Student: The target is the sulfur relay protein DsrH from Shewanella: MILHLIQQSPNQDRALACCLPFVQNHDTIMLLGDSINALLLAEWQNRLQPLNVRMLTVDVQARGLTQRLSHCTQISYQEFVSLSLNHSKVISW

The starting nanobody, numbered sequentially along its chain, is: QLQLVESGGGLVQAGGSMRLSCAASRNIDSKQSGWHRQAPGKQRELVAKIINGTPYYADSVKGRFTISRDNTKNTVYLQMNSLKVEDTAVYYCAADDTADLGWYWGQGTQVTVSS

The two are predicted to dock like this:
Amino acid sequence: MILHLIQQSPNQDRALACCLPFVQNHDTIMLLGDSINALLLAEWQNRLQPLNVRMLTVDVQARGLTQRLSHCTQISYQEFVSLSLNHSKVISW
Amino acid sequence: QLQLVESGGGLVQAGGSMRLSCAASRNIDSKQSGWHRQAPGKQRELVAKIINGTPYYADSVKGRFTISRDNTKNTVYLQMNSLKVEDTAVYYCAADDTADLGWYWGQGTQVTVSS
Repeated sequence: MILHLIQQSPNQDRALACCLPFVQNHDTIMLLGDSINALLLAEWQNRLQPLNVRMLTVDVQARGLTQRLSHCTQISYQEFVSLSLNHSKVISW
Repeated sequence: QLQLVESGGGLVQAGGSMRLSCAASRNIDSKQSGWHRQAPGKQRELVAKIINGTPYYADSVKGRFTISRDNTKNTVYLQMNSLKVEDTAVYYCAADDTADLGWYWGQGTQVTVSS
């Protein structure tokens, strides 16, 4: 059970694209910072829809995306710490 | 450790209906729960999910499937109407648990839609 951390949008680097082939069914993708903008793009919405994706509420609010990303699972920073402690491995891409 | 148990699967004729249930082993407070499916030789795909009470559906099932949750029974349901042969798959329940934010899967239930 691996937690995959992504910090940049697909427009900024290839981290998310390189990560996806390695995501297993029990893994979690954590979108941090600007990477949440990926979910504004139809291609990435479709690719991420079947996966277990999380993001920070503070990142969504800071970018004015509260309504647009209301259908995405958002967590607090405290919940993110708990998430990382409960995965066997954390990989930053 | 949280366990999810699916039930309600089986054989049904095309055009028929079926209701799947997913019971949690203990009382949970969950941000997200849902149903995925895997047809033979295909990758597992999202069917429906509920996030904070708001349902979301894959395009292939919109208007035919309804997801609901009964928090008093710790159970998530999938009502499947107007079933097609293409809906044949193993259906998996998935949910998080706010206590540890782990993502948990059931063992799956087979749904077979015959023509």

Tutor: All the structures and binding effects here come from computation rather than measurement.

Student: The binder's Trp103, in CDR3, rests against the target's Asn52. With tyrosine in its place, would you predict a stronger or weaker binder?

Tutor: Neither; it is comparable, so the start remains the parent, the design we build on. Tyrosine also lies against Asn52, suggesting that a smaller ring suffices.

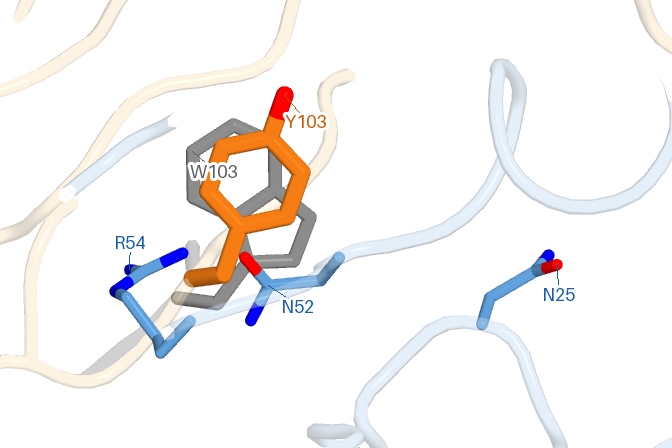
Tyrosine (orange) in place of Trp103 (gray), with the target's Asn25, Asn52 and Arg54 in blue. Throughout, dashed lines are the polar contacts of just the one model drawn; the text counts only contacts that most of the models share.

Student: Lys49, in CDR2, only grazes the target's Gln49 and His71. What's the verdict on asparagine in its place?

Tutor: Unfavourable, with far weaker predicted binding. No reliable bound arrangement emerges, and lysine's faint contacts don't explain so large a loss.

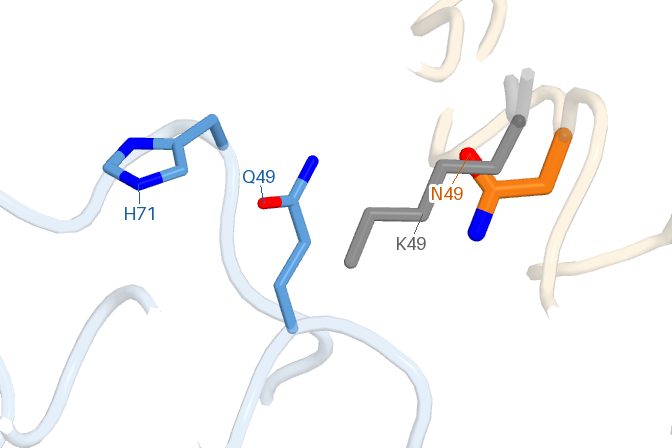
Asparagine in place of Lys49, with the target's Gln49 and His71.

Student: Does a design with tyrosine in place of that same Lys49 retain less predicted affinity than the parent?

Tutor: Yes, far less, and its position on the target is uncertain. Since neither an amide nor a ring substitutes, lysine's charge or flexible reach may matter.

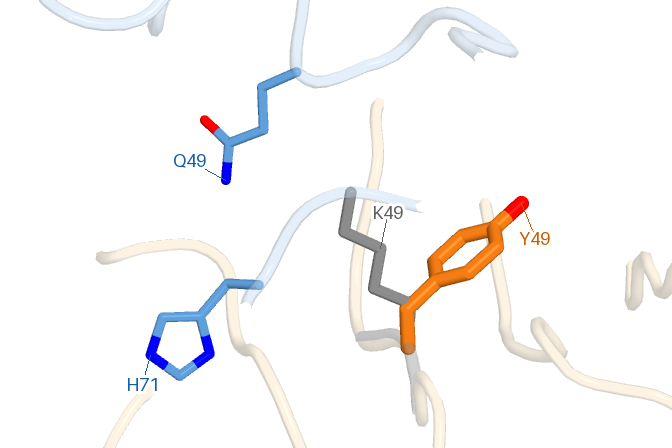
Tyrosine in place of Lys49, overlaid on the parent's pose, with the target's Gln49 and His71.

Student: Summarise the binding consequence of histidine in place of Trp103, which touches the target's Asn52.

Tutor: Predicted binding is essentially unaltered. Histidine keeps that contact, probably because it too offers a flat ring.

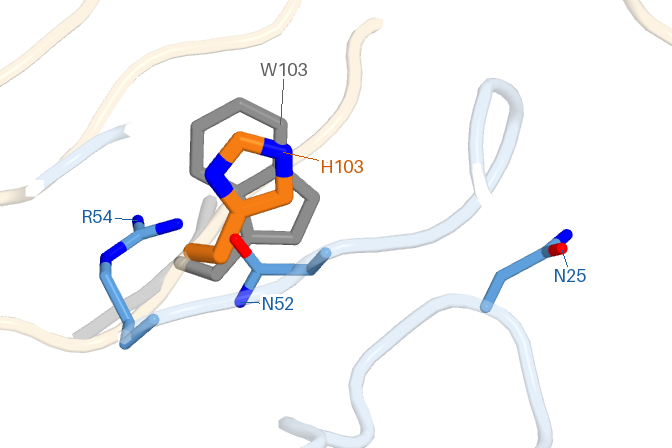
Histidine in place of Trp103, with the target's Asn25, Asn52 and Arg54.

Student: Is a design with asparagine in place of Trp103, beside the same Asn52, going to bind worse?

Tutor: Yes, it is predicted to, and it has no well-defined pose. All three rings serve here, so asparagine may offer too little flat surface.

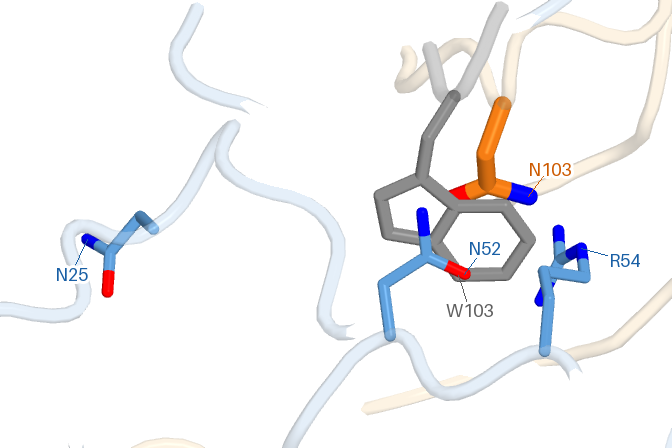
Asparagine in place of Trp103, with the target's Asn25, Asn52 and Arg54.

Student: Lys31, in CDR1, lies along the target's Thr73 and Ile75 and forms a salt bridge with its Glu79. Would valine in its place make a stronger or weaker binder?

Tutor: Much weaker, in the prediction, with no dependable placement. Valine is short and nonpolar, so losing the bridge is a likely cause.

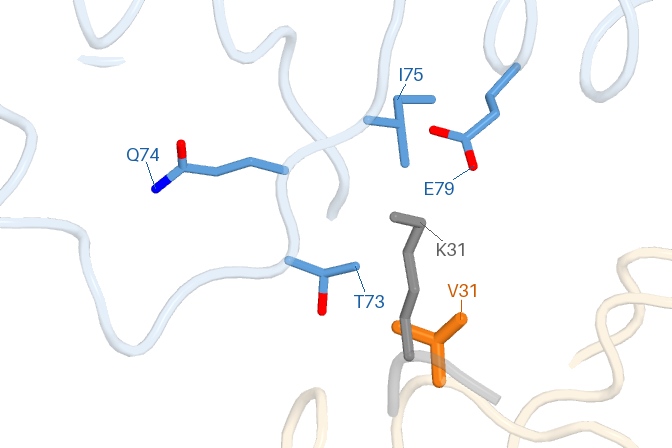
Valine in place of Lys31, with the target's Thr73, Gln74, Ile75 and Glu79.

Student: Tyr57, in CDR2, brushes the target's Gln49, while Asp100, in CDR3, sits against the target's Asn86 and makes a backbone hydrogen bond to it. What's the verdict on phenylalanine in place of Tyr57 plus glutamate in place of Asp100?

Tutor: Unfavourable: computed binding falls sharply, and the pose becomes uncertain. Both changes look conservative, but they come together, so neither can be blamed alone.

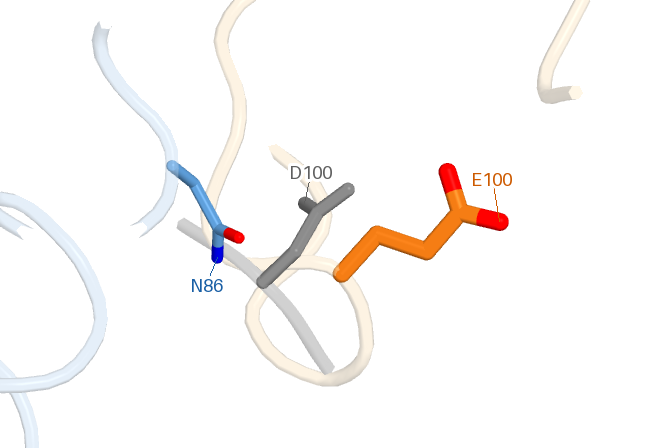
Glutamate in place of Asp100, overlaid on the parent's pose, with the target's Asn86.

Student: Ile51, in CDR2, nestles against the target's His71 and Cys72. Does glutamine in its place leave less affinity than the parent has?

Tutor: Yes, far less is expected, and no convincing complex emerges. This patch may prefer a compact nonpolar side chain to a flexible polar one.

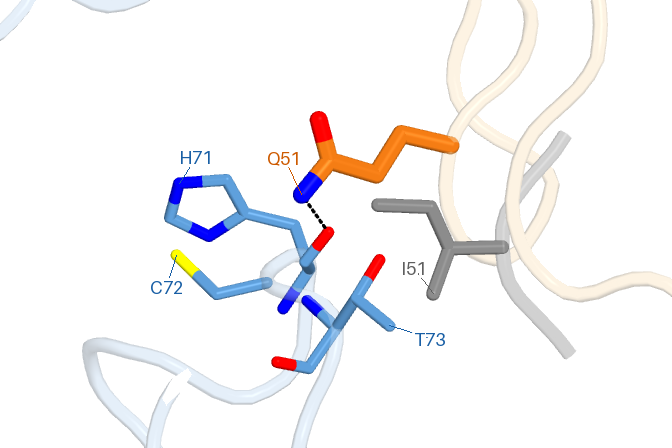
Glutamine in place of Ile51, with the target's His71, Cys72 and Thr73.

Student: Gly102, in CDR3, makes no consistent contact with the target. Summarise the consequence of leucine in its place.

Tutor: Greatly enhanced predicted binding, and this design becomes the parent. Leu102 presses against the target's Met1, Asn86 and His87, probably burying surface that glycine, with no side chain, leaves exposed.

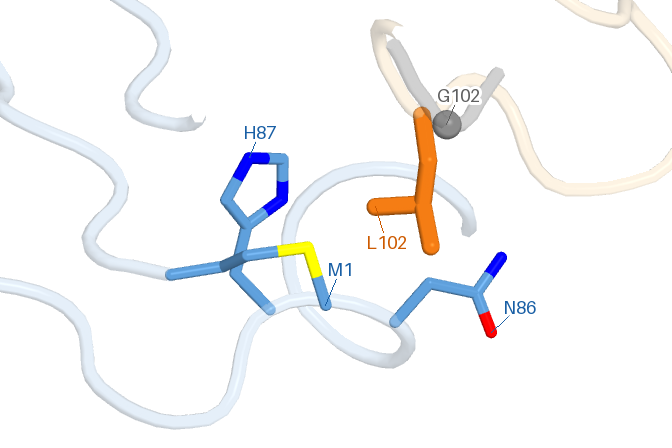
Leucine in place of Gly102, with the target's Met1, Asn86 and His87.

Student: Ile28, in CDR1, has no lasting target contact, whereas Ile51 meets the target's His71 and Cys72. With tyrosine in place of Ile28 and valine in place of Ile51, is binding going to be worse?

Tutor: No, it is predicted to be better, and both changes carry forward. Tyr28 still has no regular partner, and Val51 keeps only His71. These contacts don't explain the gain, and neither change can take sole credit.

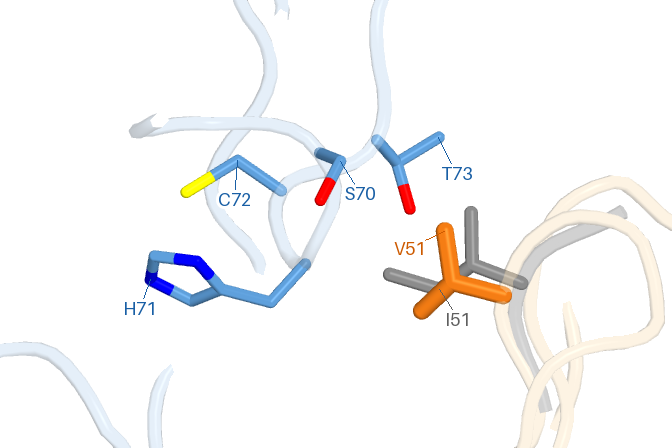
Valine in place of Ile51, with the target's Ser70, His71, Cys72 and Thr73.

Student: Lys31 still touches the target's Thr73 and Ile75 and pairs with its Glu79. With isoleucine in its place, would you call the binder stronger or weaker?

Tutor: Weaker, as modelled, so lysine stays. Isoleucine keeps only Thr73, although the binder's Asp96 gains packing against the target's Arg54. Like valine, it offers Glu79 no polar partner, which may explain the drop.

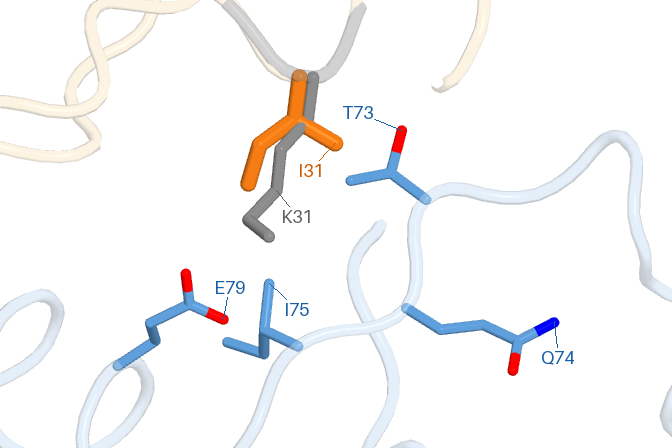
Isoleucine in place of Lys31, with the target's Thr73, Gln74, Ile75 and Glu79.

Student: Gln32, in CDR1, hydrogen-bonds to the target's Thr73. What's the verdict on glutamate in its place?

Tutor: Favourable: predicted binding improves, giving a new parent. Glu32 keeps that bond and adds a salt bridge with the target's Arg54. Adding a complementary charge with little change in shape apparently outweighs the loss of packing between the binder's Trp105 and the target's His26.

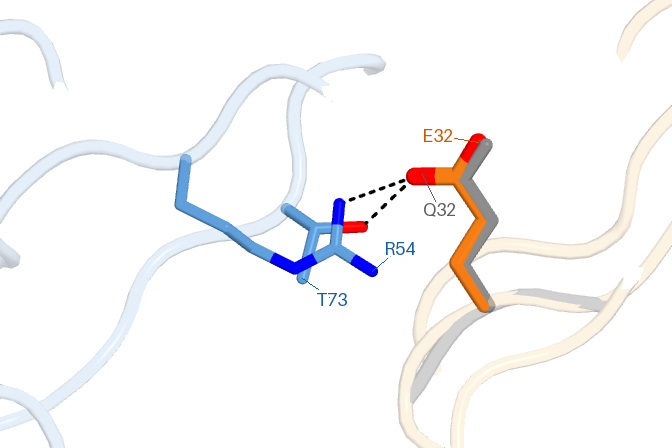
Glutamate in place of Gln32, with the target's Arg54 and Thr73.

Student: Leu101, in CDR3, leans on Glu79, Ser82 and Leu83 in a target helix. With glutamine in its place, does the design retain less affinity?

Tutor: No, about the same is predicted, and leucine stays. Glutamine touches the same residues, so filling the space may matter more than being nonpolar.

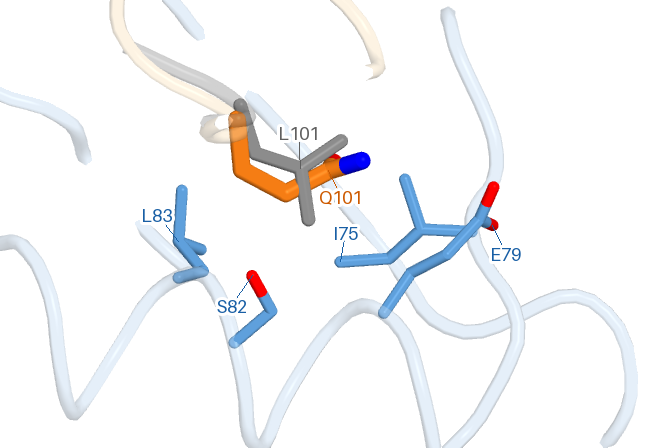
Glutamine in place of Leu101, with the target's Ile75, Glu79, Ser82 and Leu83.

Student: Summarise the consequence of tyrosine in place of Lys31, which runs past the target's Thr73 and Ile75 to bridge with Glu79.

Tutor: Computed binding is about level, so the parent stands. Tyrosine contacts Thr73 and Glu79 and hydrogen-bonds to the latter. That bond plausibly stands in for the salt bridge, something valine and isoleucine cannot offer.

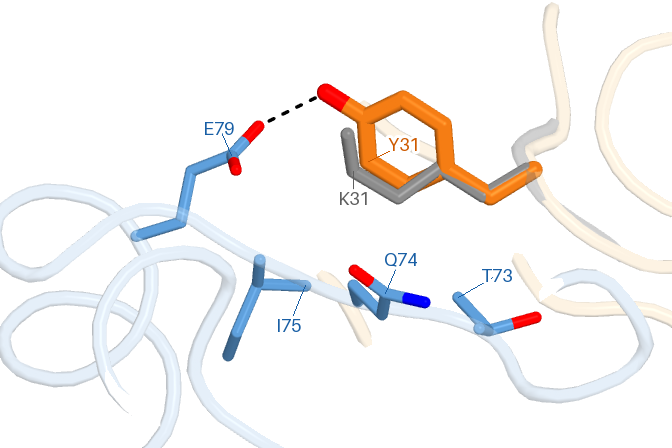
Tyrosine in place of Lys31, with the target's Thr73, Gln74, Ile75 and Glu79.

Student: In this parent, Lys49 hydrogen-bonds to the backbone of the target's His71, and Asp100 keeps its backbone bond to the target's Asn86. Will valine in place of Lys49 plus tyrosine in place of Asp100 bind worse?

Tutor: Yes, far worse by prediction, with no trustworthy pose. Losing lysine's bond would fit the other replacements of Lys49, but the tyrosine may contribute too.

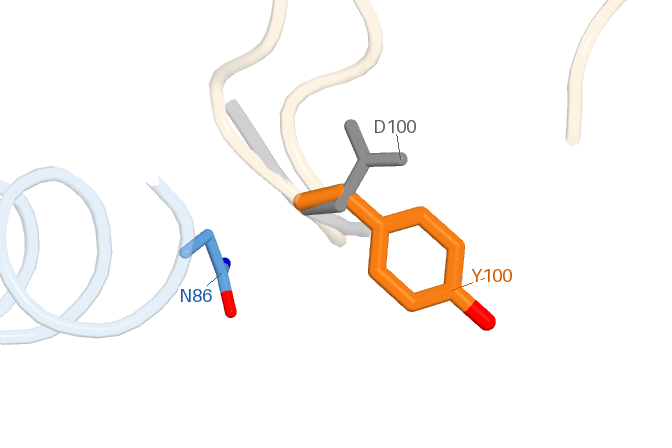
Tyrosine in place of Asp100, overlaid on the parent's pose, with the target's Asn86.

Student: The binder's Tyr28 has no stable hold on the target. Would phenylalanine in its place make a stronger or weaker binder?

Tutor: Neither; the prediction is comparable, and tyrosine stays. Phenylalanine finds no steady partner either, so the hydroxyl seems dispensable.

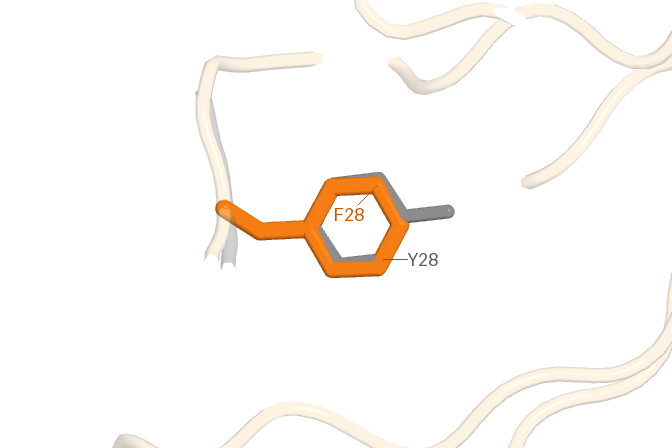
Phenylalanine in place of Tyr28, with no target residue near enough to show.

Student: Neither Asp29 in CDR1 nor Gly53 in CDR2 consistently touches the target. What's the verdict on asparagine in place of Asp29 with serine in place of Gly53?

Tutor: Neutral. Expected binding is about unchanged, and neither is kept. The new residues form no lasting target contacts, which is probably why.

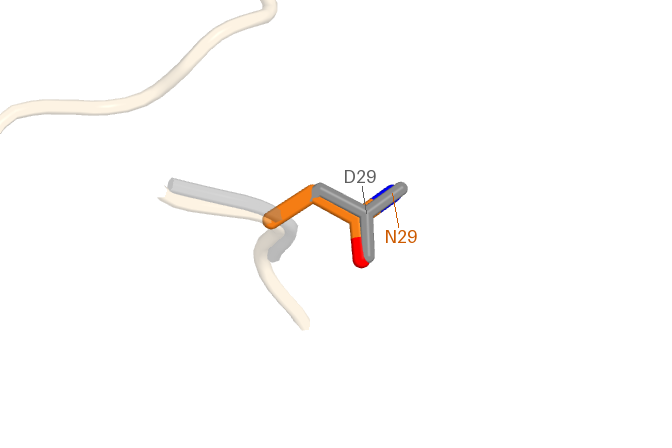
Asparagine in place of Asp29, with no target residue close enough to draw.

Student: Thr98, in CDR3, also lacks a regular target contact. Does isoleucine in its place leave less affinity than the parent has?

Tutor: No, predicted affinity is about the same, so threonine stays. Isoleucine makes no steady contact either, so its extra nonpolar surface presumably goes unused.

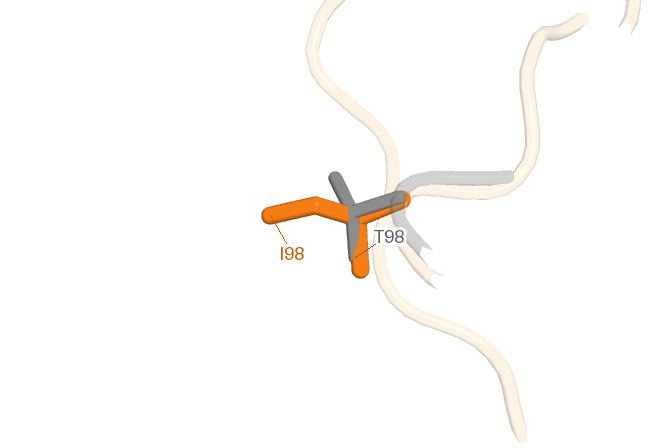
Isoleucine in place of Thr98, with no target residue near enough to show.

Student: Which design is best overall?

Tutor: The one carrying Tyr28, Glu32, Val51 and Leu102, which has a confidently modelled interface and is predicted to bind far better than the start: QLQLVESGGGLVQAGGSMRLSCAASRNYDSKESGWHRQAPGKQRELVAKIVNGTPYYADSVKGRFTISRDNTKNTVYLQMNSLKVEDTAVYYCAADDTADLLWYWGQGTQVTVSS

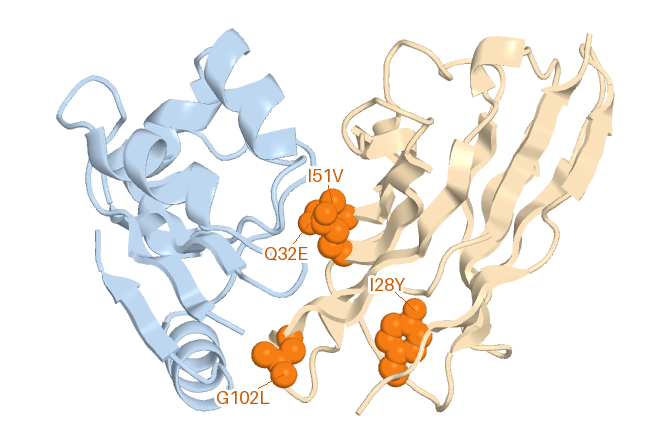
The final complex, with the target pale blue, the binder pale orange and side chains that differ from the start as orange spheres.

Student: What does this target want from a binder?

Tutor: The predictions favour leucine at binder position 102, covering the target's Met1, Asn86 and His87, and acidic side chains at 32 and 96 to pair with its Arg54. Position 31 does best with a long hydrogen-bond donor for the target's Glu79, either lysine or tyrosine. Near the target's His71, they favour lysine at 49 and a branched nonpolar residue at 51, and against its Asn52, a ring at 103. The binder's His36, Arg44, Leu46, Tyr56 and Trp105 also make modelled contacts, though no change tests them.

Position 101 accepts leucine or glutamine, and changes confined to residues without steady contacts make little difference. The predictions argue against valine or isoleucine at 31, replacing Lys49, glutamine at 51 and asparagine at 103. Keeping Asp100 and Tyr57 is prudent, though the evidence there comes only from paired changes.